Minibinder variants against a Lactobacillus TrmA family methyltransferase

The starting design is a helical minibinder of 69 residues, and modelling finds no settled way for it to sit on its target, a TrmA family tRNA (uracil-5-)-methyltransferase from Lactobacillus. All structures and binding effects described here are computed, and none is measured.

Target sequence: MQADDDLIDAYCGVGSFGLIAADKVKSVRDVDSERTTIEDARFNTRKNKVENANFYIGNADQVMNRLAKNNENTSVIIAIAPKKGLLKGFIEASVKMQPREFIYLSFNPDTLVRDLKYFKQNAYETKAITPIDVAPQTLDMMCICRLDKEN

Starting binder: NRSAAIVAGVRAVVEEVEPDDLAADPDDTPEERKEKKRQLEEKIKNAKTPEARAIYRRMWDRVKALDNQ

A model of the two together, with the target as the first chain:
């Protein structure tokens, strides 16, 4: 992340990633579908005196589509994907916003490979896959994937 | 190491041309699951690396597990 980056945290939850990133980037846009979750995120942001975070309530696909339709761009998108992975419409809207980097946190390799294939067809190449050490009792692997825009 | 094998498998599958959605889905009908299993069996047979084959085998197992839902 760079000081002049605009960051979107598309499944922000209570805003923990946005809060950690806020002092390293120019701006953060936090998106989550749950109103009470966003209210908690705003409270945490205010409590920590973060001034460069903005909050959007809505389905991530719909919010991203609205931003892309308004010709908004971003430097970096982070998505902590749900178990079903990302919707194709979310990926398409994200690509239209022309981030140099998309960070995909996945708990499900099955949907991860599907979505990474779709990103590749849309000129975003998987540059790094970092496994995350989680509960060793499960058969699932968590991965952080860095996707970079191709020329 | 298991983490490295999974990472290698994901990379190998991503490099394949075909835009498939073969992930297990509880909303699939029995006929849709049967077709997914058939396609996954073909992917397993034709996989170019053991790591890619392991990813497809994992996906097959998860589709099969839904037969008893």
């Amino acid at each position: 992340m760079q000081a002049d980056d605009d960051l979107i945290d598309a499944y922000c939850g209570v805003g923990s990633f946005g809060l950690i990133a806020a002092d390293k980037v120019k701006s953060v846009r936090d998106v989550d579908s749950e109103r009470t979750t966003i209210e908690d995120a705003r409270f945490n942001t205010r409590k920590n005196k973060v001034e460069n975070a903005n909050f959007y309530i809505g389905n991530a696909d719909q919010v991203m589509n609205r931003l892309a339709k308004n010709n908004e761009n971003t430097s970096v998108i982070i998505a902590i994907a749900p178990k079903k992975g990302l919707l194709k419409g979310f990926i398409e809207a994200s690509v239209k916003m022309q981030p140099r980097e998309f960070i995909y946190l996945s708990f499900n390799p099955d949907t991860l490979v599907r979505d990474l294939k779709y990103f590749k067809q849309n000129a975003y190449e998987t540059k790094a896959i970092t496994p995350i050490d989680v509960a060793p009792q499960t058969l699932d692997m968590m991965c952080i994937c860095r996707l970079d825009k191709e020329n | 190491n298991r983490s490295a094998a999974i990472v290698a498998g994901v990379r190998a599958v991503v490099e394949e041309v075909e835009p498939d959605d073969l992930a297990a889905d509880p909303d699939d009908t029995p006929e849709e699951r049967k077709e997914k299993k058939r396609q996954l069996e073909e992917k397993i047979k034709n996989a170019k690396t053991p790591e890619a084959r392991a990813i497809y085998r994992r996906m097959w197992d998860r589709v099969k597990a839904l037969d008893n839902q």

Each candidate is made from the reference, the best design so far, and compared with it. Mutations are always in the binder, and target residues are marked as such.

Q: If the binder carried Val10→Ile/Val17→Gly, would its predicted binding get stronger?

A: Yes, much stronger. The binder now takes a definite position, with Ile10 in its first helix resting against target Leu112, Val113 and Ile129, while loop residue Gly17 only grazes target Lys117. Isoleucine may fill the hydrophobic patch better and glycine may let the loop turn, though their effects cannot be separated. This candidate becomes the reference.

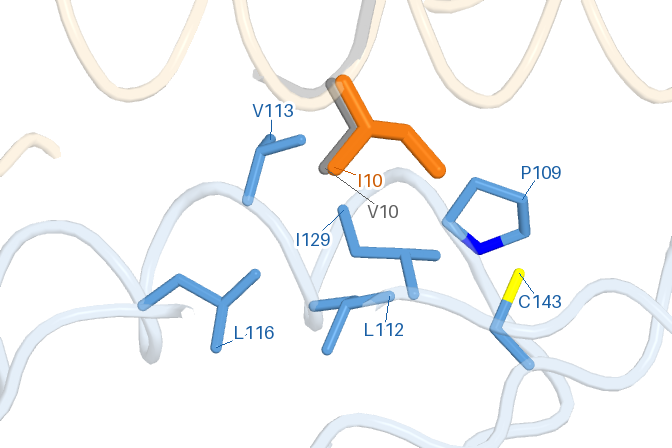
Val10→Ile, with the old side chain gray, the new one orange, and target residues including Leu112, Val113 and Ile129 blue. These views use one predicted model apiece and draw its polar contacts as dashes; the text counts only contacts that most of the models share.

Q: Is Val13→Ile/Arg62→Asp favourable or unfavourable for binding?

A: Unfavourable, by prediction. Ile13 keeps its contact with target Val113 and adds target Lys117, but binder Val14 loses target Val113. In the third helix, Arg62 forms salt bridges with target Asp110 and Asp140. Aspartate replaces these with a like charge near target Asp110, a probable penalty.

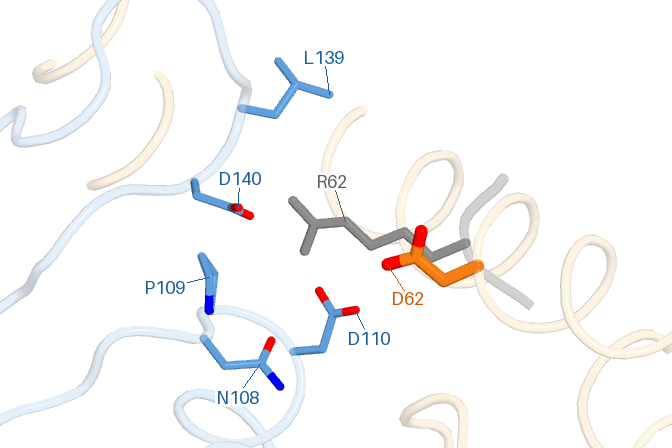
Arg62→Asp with target Asp110, Leu139 and Asp140.

Q: Compared with the reference, does Asp20→Glu/Met59→His/Arg62→Asp improve binding?

A: No, predicted binding declines sharply. Glu20 gives up the salt bridge to target Lys117 and scarcely reaches target Arg114. His59 lies against target Asp110 as methionine does and adds a hydrogen bond, but Asp62 again puts negative charge there. The lost charge pairs seem to outweigh the gain.

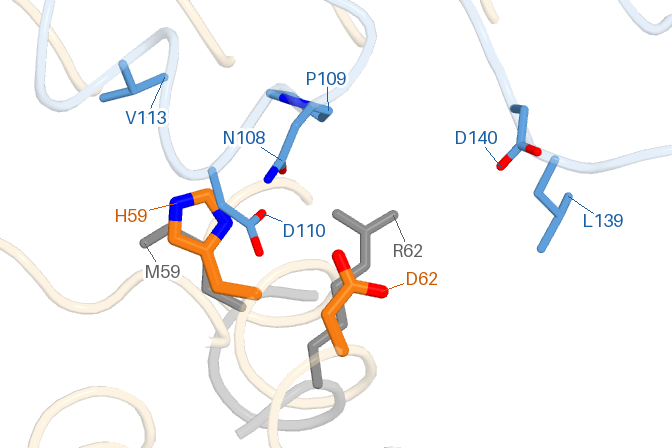
Met59→His/Arg62→Asp with target Asp110, Val113 and Asp140.

Q: Does Ser3→Leu/Val14→Ile/Glu18→Asp bind less or more avidly than the reference?

A: About equally avidly in the model. Leu3 keeps target Pro131 and trades target Met141 for Asp133. Ile14 holds target Leu116 but loses Val113. Asp18 preserves the hydrogen bond to target Gln121 and adds a backbone one with target Lys117. These modest exchanges may cancel, and none is carried forward.

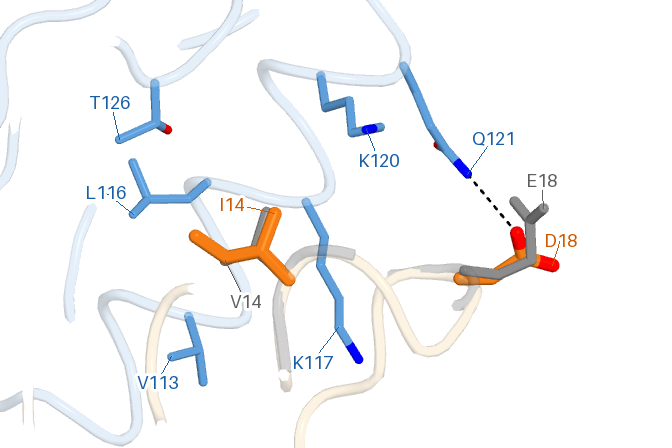
Val14→Ile/Glu18→Asp with target Leu116, Lys117 and Gln121.

Q: Would you expect Gly17→Ala/Asp27→Lys/Arg58→Ala to destabilise the complex?

A: Yes, it is likely destabilised a great deal. The alanines turn glancing contacts into packing, Ala17 on target Lys120 and Ala58 on target Leu139. However, reversing the charge at position 27 breaks its salt bridge to target Lys84. Binder Asp25 loses that partner too, and Pro19 leaves target Lys117 and Tyr118, suggesting a displaced loop.

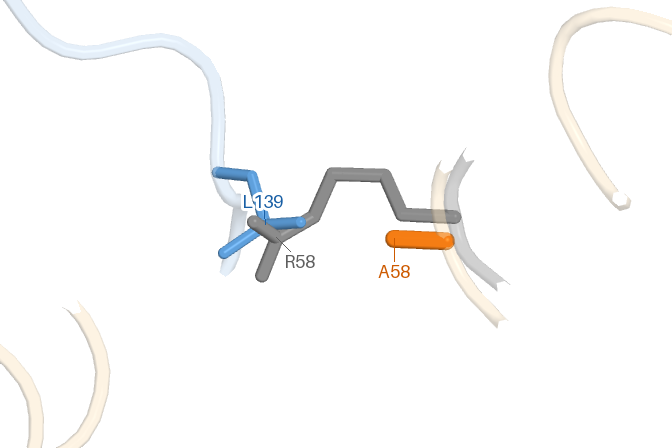
Arg58→Ala with target Leu139.

Q: With Arg11→Lys/Asp27→Ser/Met59→Val, would binding get stronger?

A: No, it is predicted to weaken greatly. In the reference, Arg11 hydrogen-bonds to the backbone of target Thr126 and Lys127, Asp27 pairs with target Lys84, and Met59 leans on target Asp110. The replacements could compromise all three, but the candidate cannot be placed reliably enough to tell.

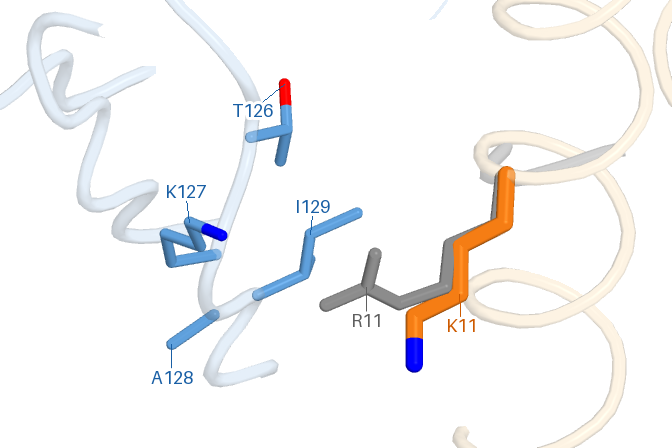
Arg11→Lys with target Thr126, Lys127 and Ile129.

Q: Is Ile10→Tyr/Pro19→Glu favourable or unfavourable?

A: It is computed to be unfavourable. Tyr10 keeps target Val113 but exchanges target Leu112 and Ile129 for Pro109 and Met141, and binder Ser3 loses target Pro131. The ring may be too bulky for isoleucine's place. Glu19 gains a salt bridge to target Lys88 at the expense of proline's packing against target Lys117, Tyr118 and Gln121.

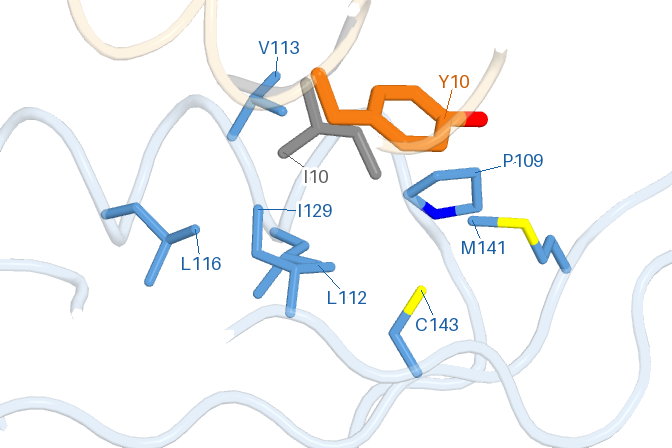
Ile10→Tyr with target Pro109, Leu112, Val113, Ile129 and Met141.

Q: Does Ile10→Val/Glu18→Ala improve on the reference?

A: No, modelled binding declines. Valine, one carbon smaller, still meets target Val113 and Ile129 but misses Leu112. Ala18 loses the hydrogen bond to target Gln121 and merely brushes target Lys117. Either loss could be responsible.

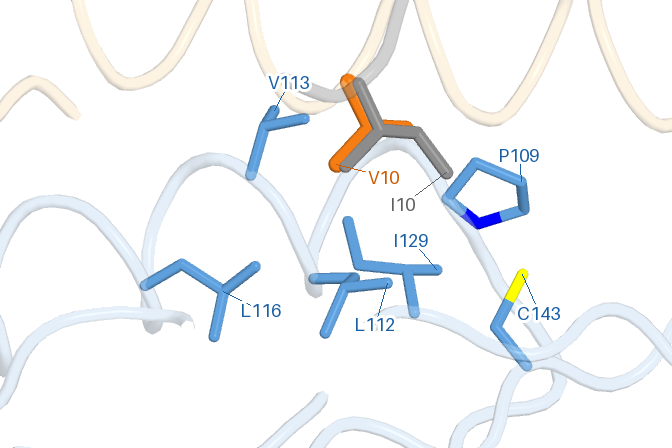
Ile10→Val with target Leu112, Val113 and Ile129.

Q: Does Ile10→Arg/Arg11→Lys/Arg62→Asn bind less or more avidly?

A: Far less avidly, by prediction, and no dependable arrangement emerges. Arg10 would bring a charge into the hydrophobic patch, a plausible cause. Yet Arg11's hydrogen bonds and Arg62's salt bridges are also at stake, so no single mutation can be blamed.

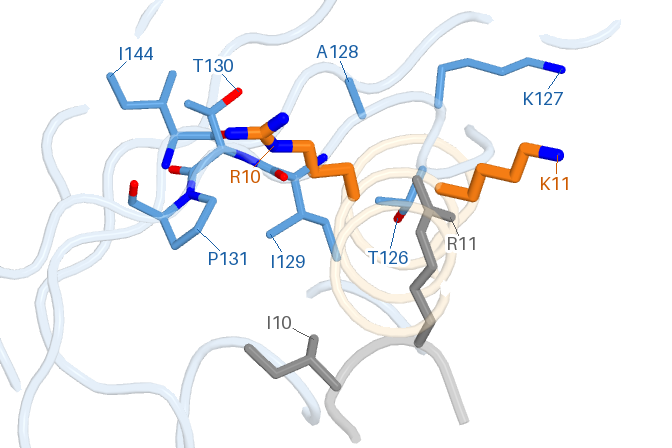
Ile10→Arg/Arg11→Lys overlaid on the reference pose, with target Thr126, Lys127, Ile129 and Pro131.

Q: Would you expect Gly17→Asp/Glu18→Ser to destabilise the complex?

A: Yes, a large destabilisation is expected. Asp17 finds no lasting partner, Ser18 swaps the hydrogen bond to target Gln121 for a backbone one with target Lys117, and Pro19 slips off target Tyr118. A new salt bridge from binder Arg2 to target Asp133 does not compensate. Designs with valine, alanine or aspartate at position 17 all fare poorly, so this loop may need glycine's flexibility.

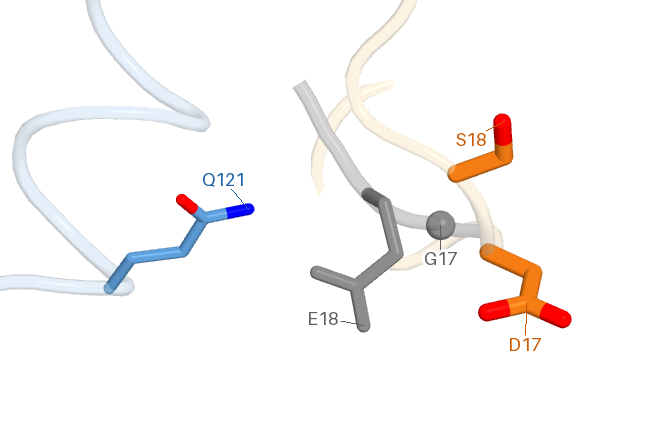
Gly17→Asp/Glu18→Ser with target Gln121.

Q: If the binder carried Ile10→Phe/Glu15→Asp/Arg58→Lys, would binding strengthen?

A: No, predicted binding falls steeply, and the binder's position becomes uncertain. Phenylalanine may crowd the patch that Ile10 fits, and the shorter Asp15 may miss glutamate's salt bridge to target Lys120. Arg58 only skims target Leu139 in the reference, so it has less to lose.

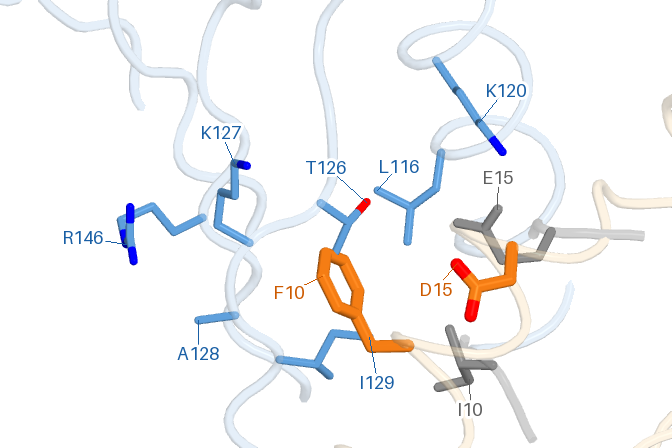
Ile10→Phe/Glu15→Asp overlaid on the reference pose, with target Leu116, Lys120 and Ile129.

Q: Is Val14→Asp/Glu18→Thr/Pro19→Asp favourable or unfavourable?

A: Strongly unfavourable in the model, which yields no trustworthy placement. The reference sets Val14 against target Val113 and Leu116, and Pro19 against target Lys117, Tyr118 and Gln121. Burying carboxylates there is probably costly, and Thr18 may be too short to keep the hydrogen bond to target Gln121.

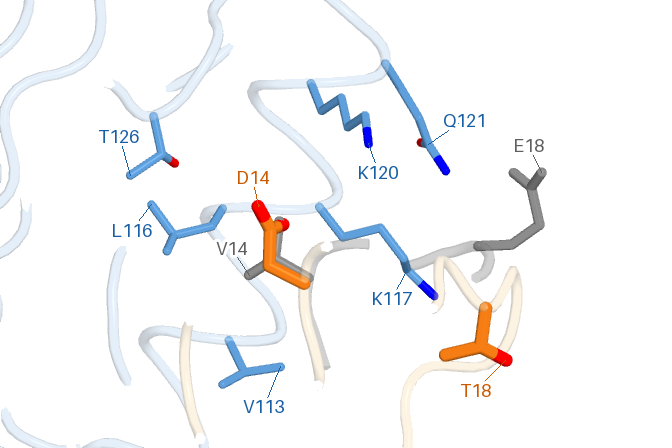
Val14→Asp/Glu18→Thr with target Val113, Leu116 and Gln121.

Q: Does Arg11→His/Arg58→Lys improve binding over the reference?

A: No, predicted binding is on a par. His11 packs against target Thr126 and Ile129, perhaps making up for arginine's hydrogen bonds to the target backbone. Lys58 drops a marginal contact with target Leu139, and binder Val14 loses target Val113. The reference stays unchanged.

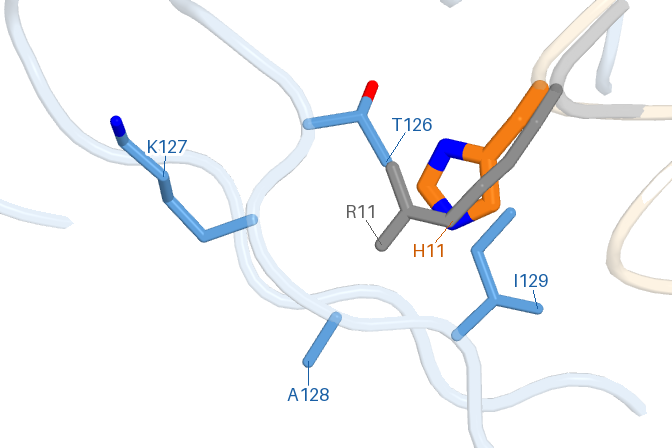
Arg11→His with target Thr126, Lys127 and Ile129.

Q: Does Asp20→Ala/Asp21→Ala/Arg62→Gln bind less or more avidly?

A: Much less avidly, as computed, with no clear bound position. The mutations remove the charges that pair Asp20 with target Lys117, Asp21 with target Arg114, and Arg62 with target Asp110 and Asp140. Losing them together probably leaves too little to orient the binder.

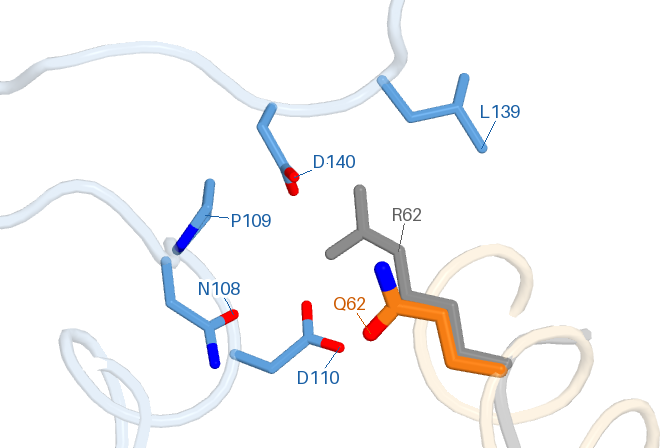
Arg62→Gln overlaid on the reference pose, with target Asp110 and Asp140.

Q: Would you expect Val14→Phe/Asp21→Glu/Asp25→Glu to destabilise the complex?

A: Yes, severely, according to a prediction that leaves the binder's placement unresolved. Phenylalanine may not fit where valine meets target Val113 and Leu116. The glutamates keep their charge, but extra length could misalign the salt bridges to target Arg114 and Lys84.

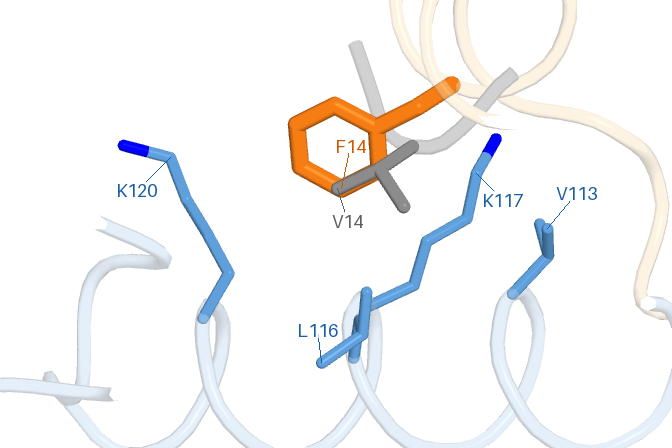
Val14→Phe with target Val113, Leu116, Lys117 and Lys120.

Q: If the binder carried Ser3→Ala/Pro19→Val/Arg62→Asn, would binding get stronger?

A: Yes, it is predicted to get stronger. Ala3 keeps target Pro131 and Met141, nonpolar partners that may suit it better than serine. Val19 retains proline's contacts with target Lys117, Tyr118 and Gln121. Asn62 replaces arginine's salt bridges with a hydrogen bond to target Asp110, avoiding aspartate's repulsion. Binder Arg58 now pairs with target Asp110 and rests on target Pro109. The contacts do not reveal which mutation drives the gain. This candidate becomes the reference.

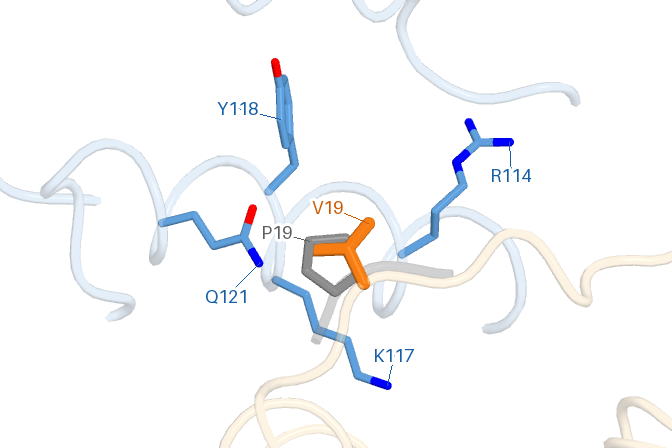
Pro19→Val with target Arg114, Lys117, Tyr118 and Gln121.

The best design overall carries Ser3→Ala/Val10→Ile/Val17→Gly/Pro19→Val/Arg62→Asn. It has a confidently modelled interface and is predicted to bind far better than the start.

Final binder: NRAAAIVAGIRAVVEEGEVDDLAADPDDTPEERKEKKRQLEEKIKNAKTPEARAIYRRMWDNVKALDNQ

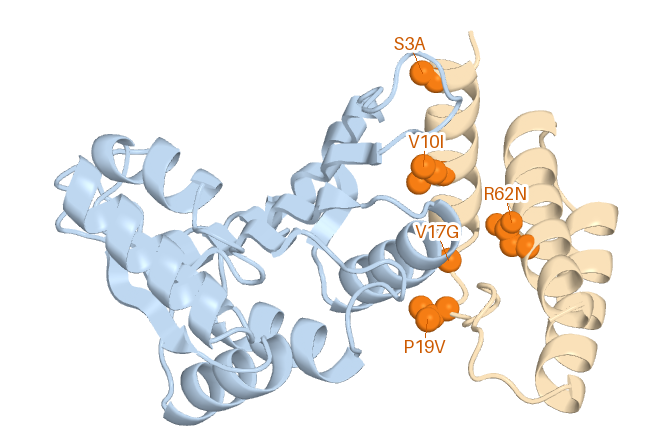
The whole final complex, with the target pale blue, the binder pale orange, and side chains that differ from the start as orange spheres.

The predictions favour a compact hydrophobic face on the binder's first helix: Ile10 against target Leu112, Val113 and Ile129, supported by Ala3, Val7, Val13 and Val14. Beside it, Arg11 engages the strand around target Thr126, where histidine also appears tolerated, and Glu15 pairs with target Lys120. In the loop they favour glycine at 17, valine or proline at 19, and aspartates at 20, 21, 25 and 27 to meet target Lys117, Arg114 and Lys84. In the third helix, Arg58, Met59 and a hydrogen-bond donor such as Asn62 gather around target Asp110.

Because the mutations come in groups, each preference is an inference. With that caution, the predictions argue against aromatic or charged residues at binder positions 10 and 14, a smaller residue at 10, a side chain at 17, negative charge at 19 or 62, and removing or lengthening those loop aspartates.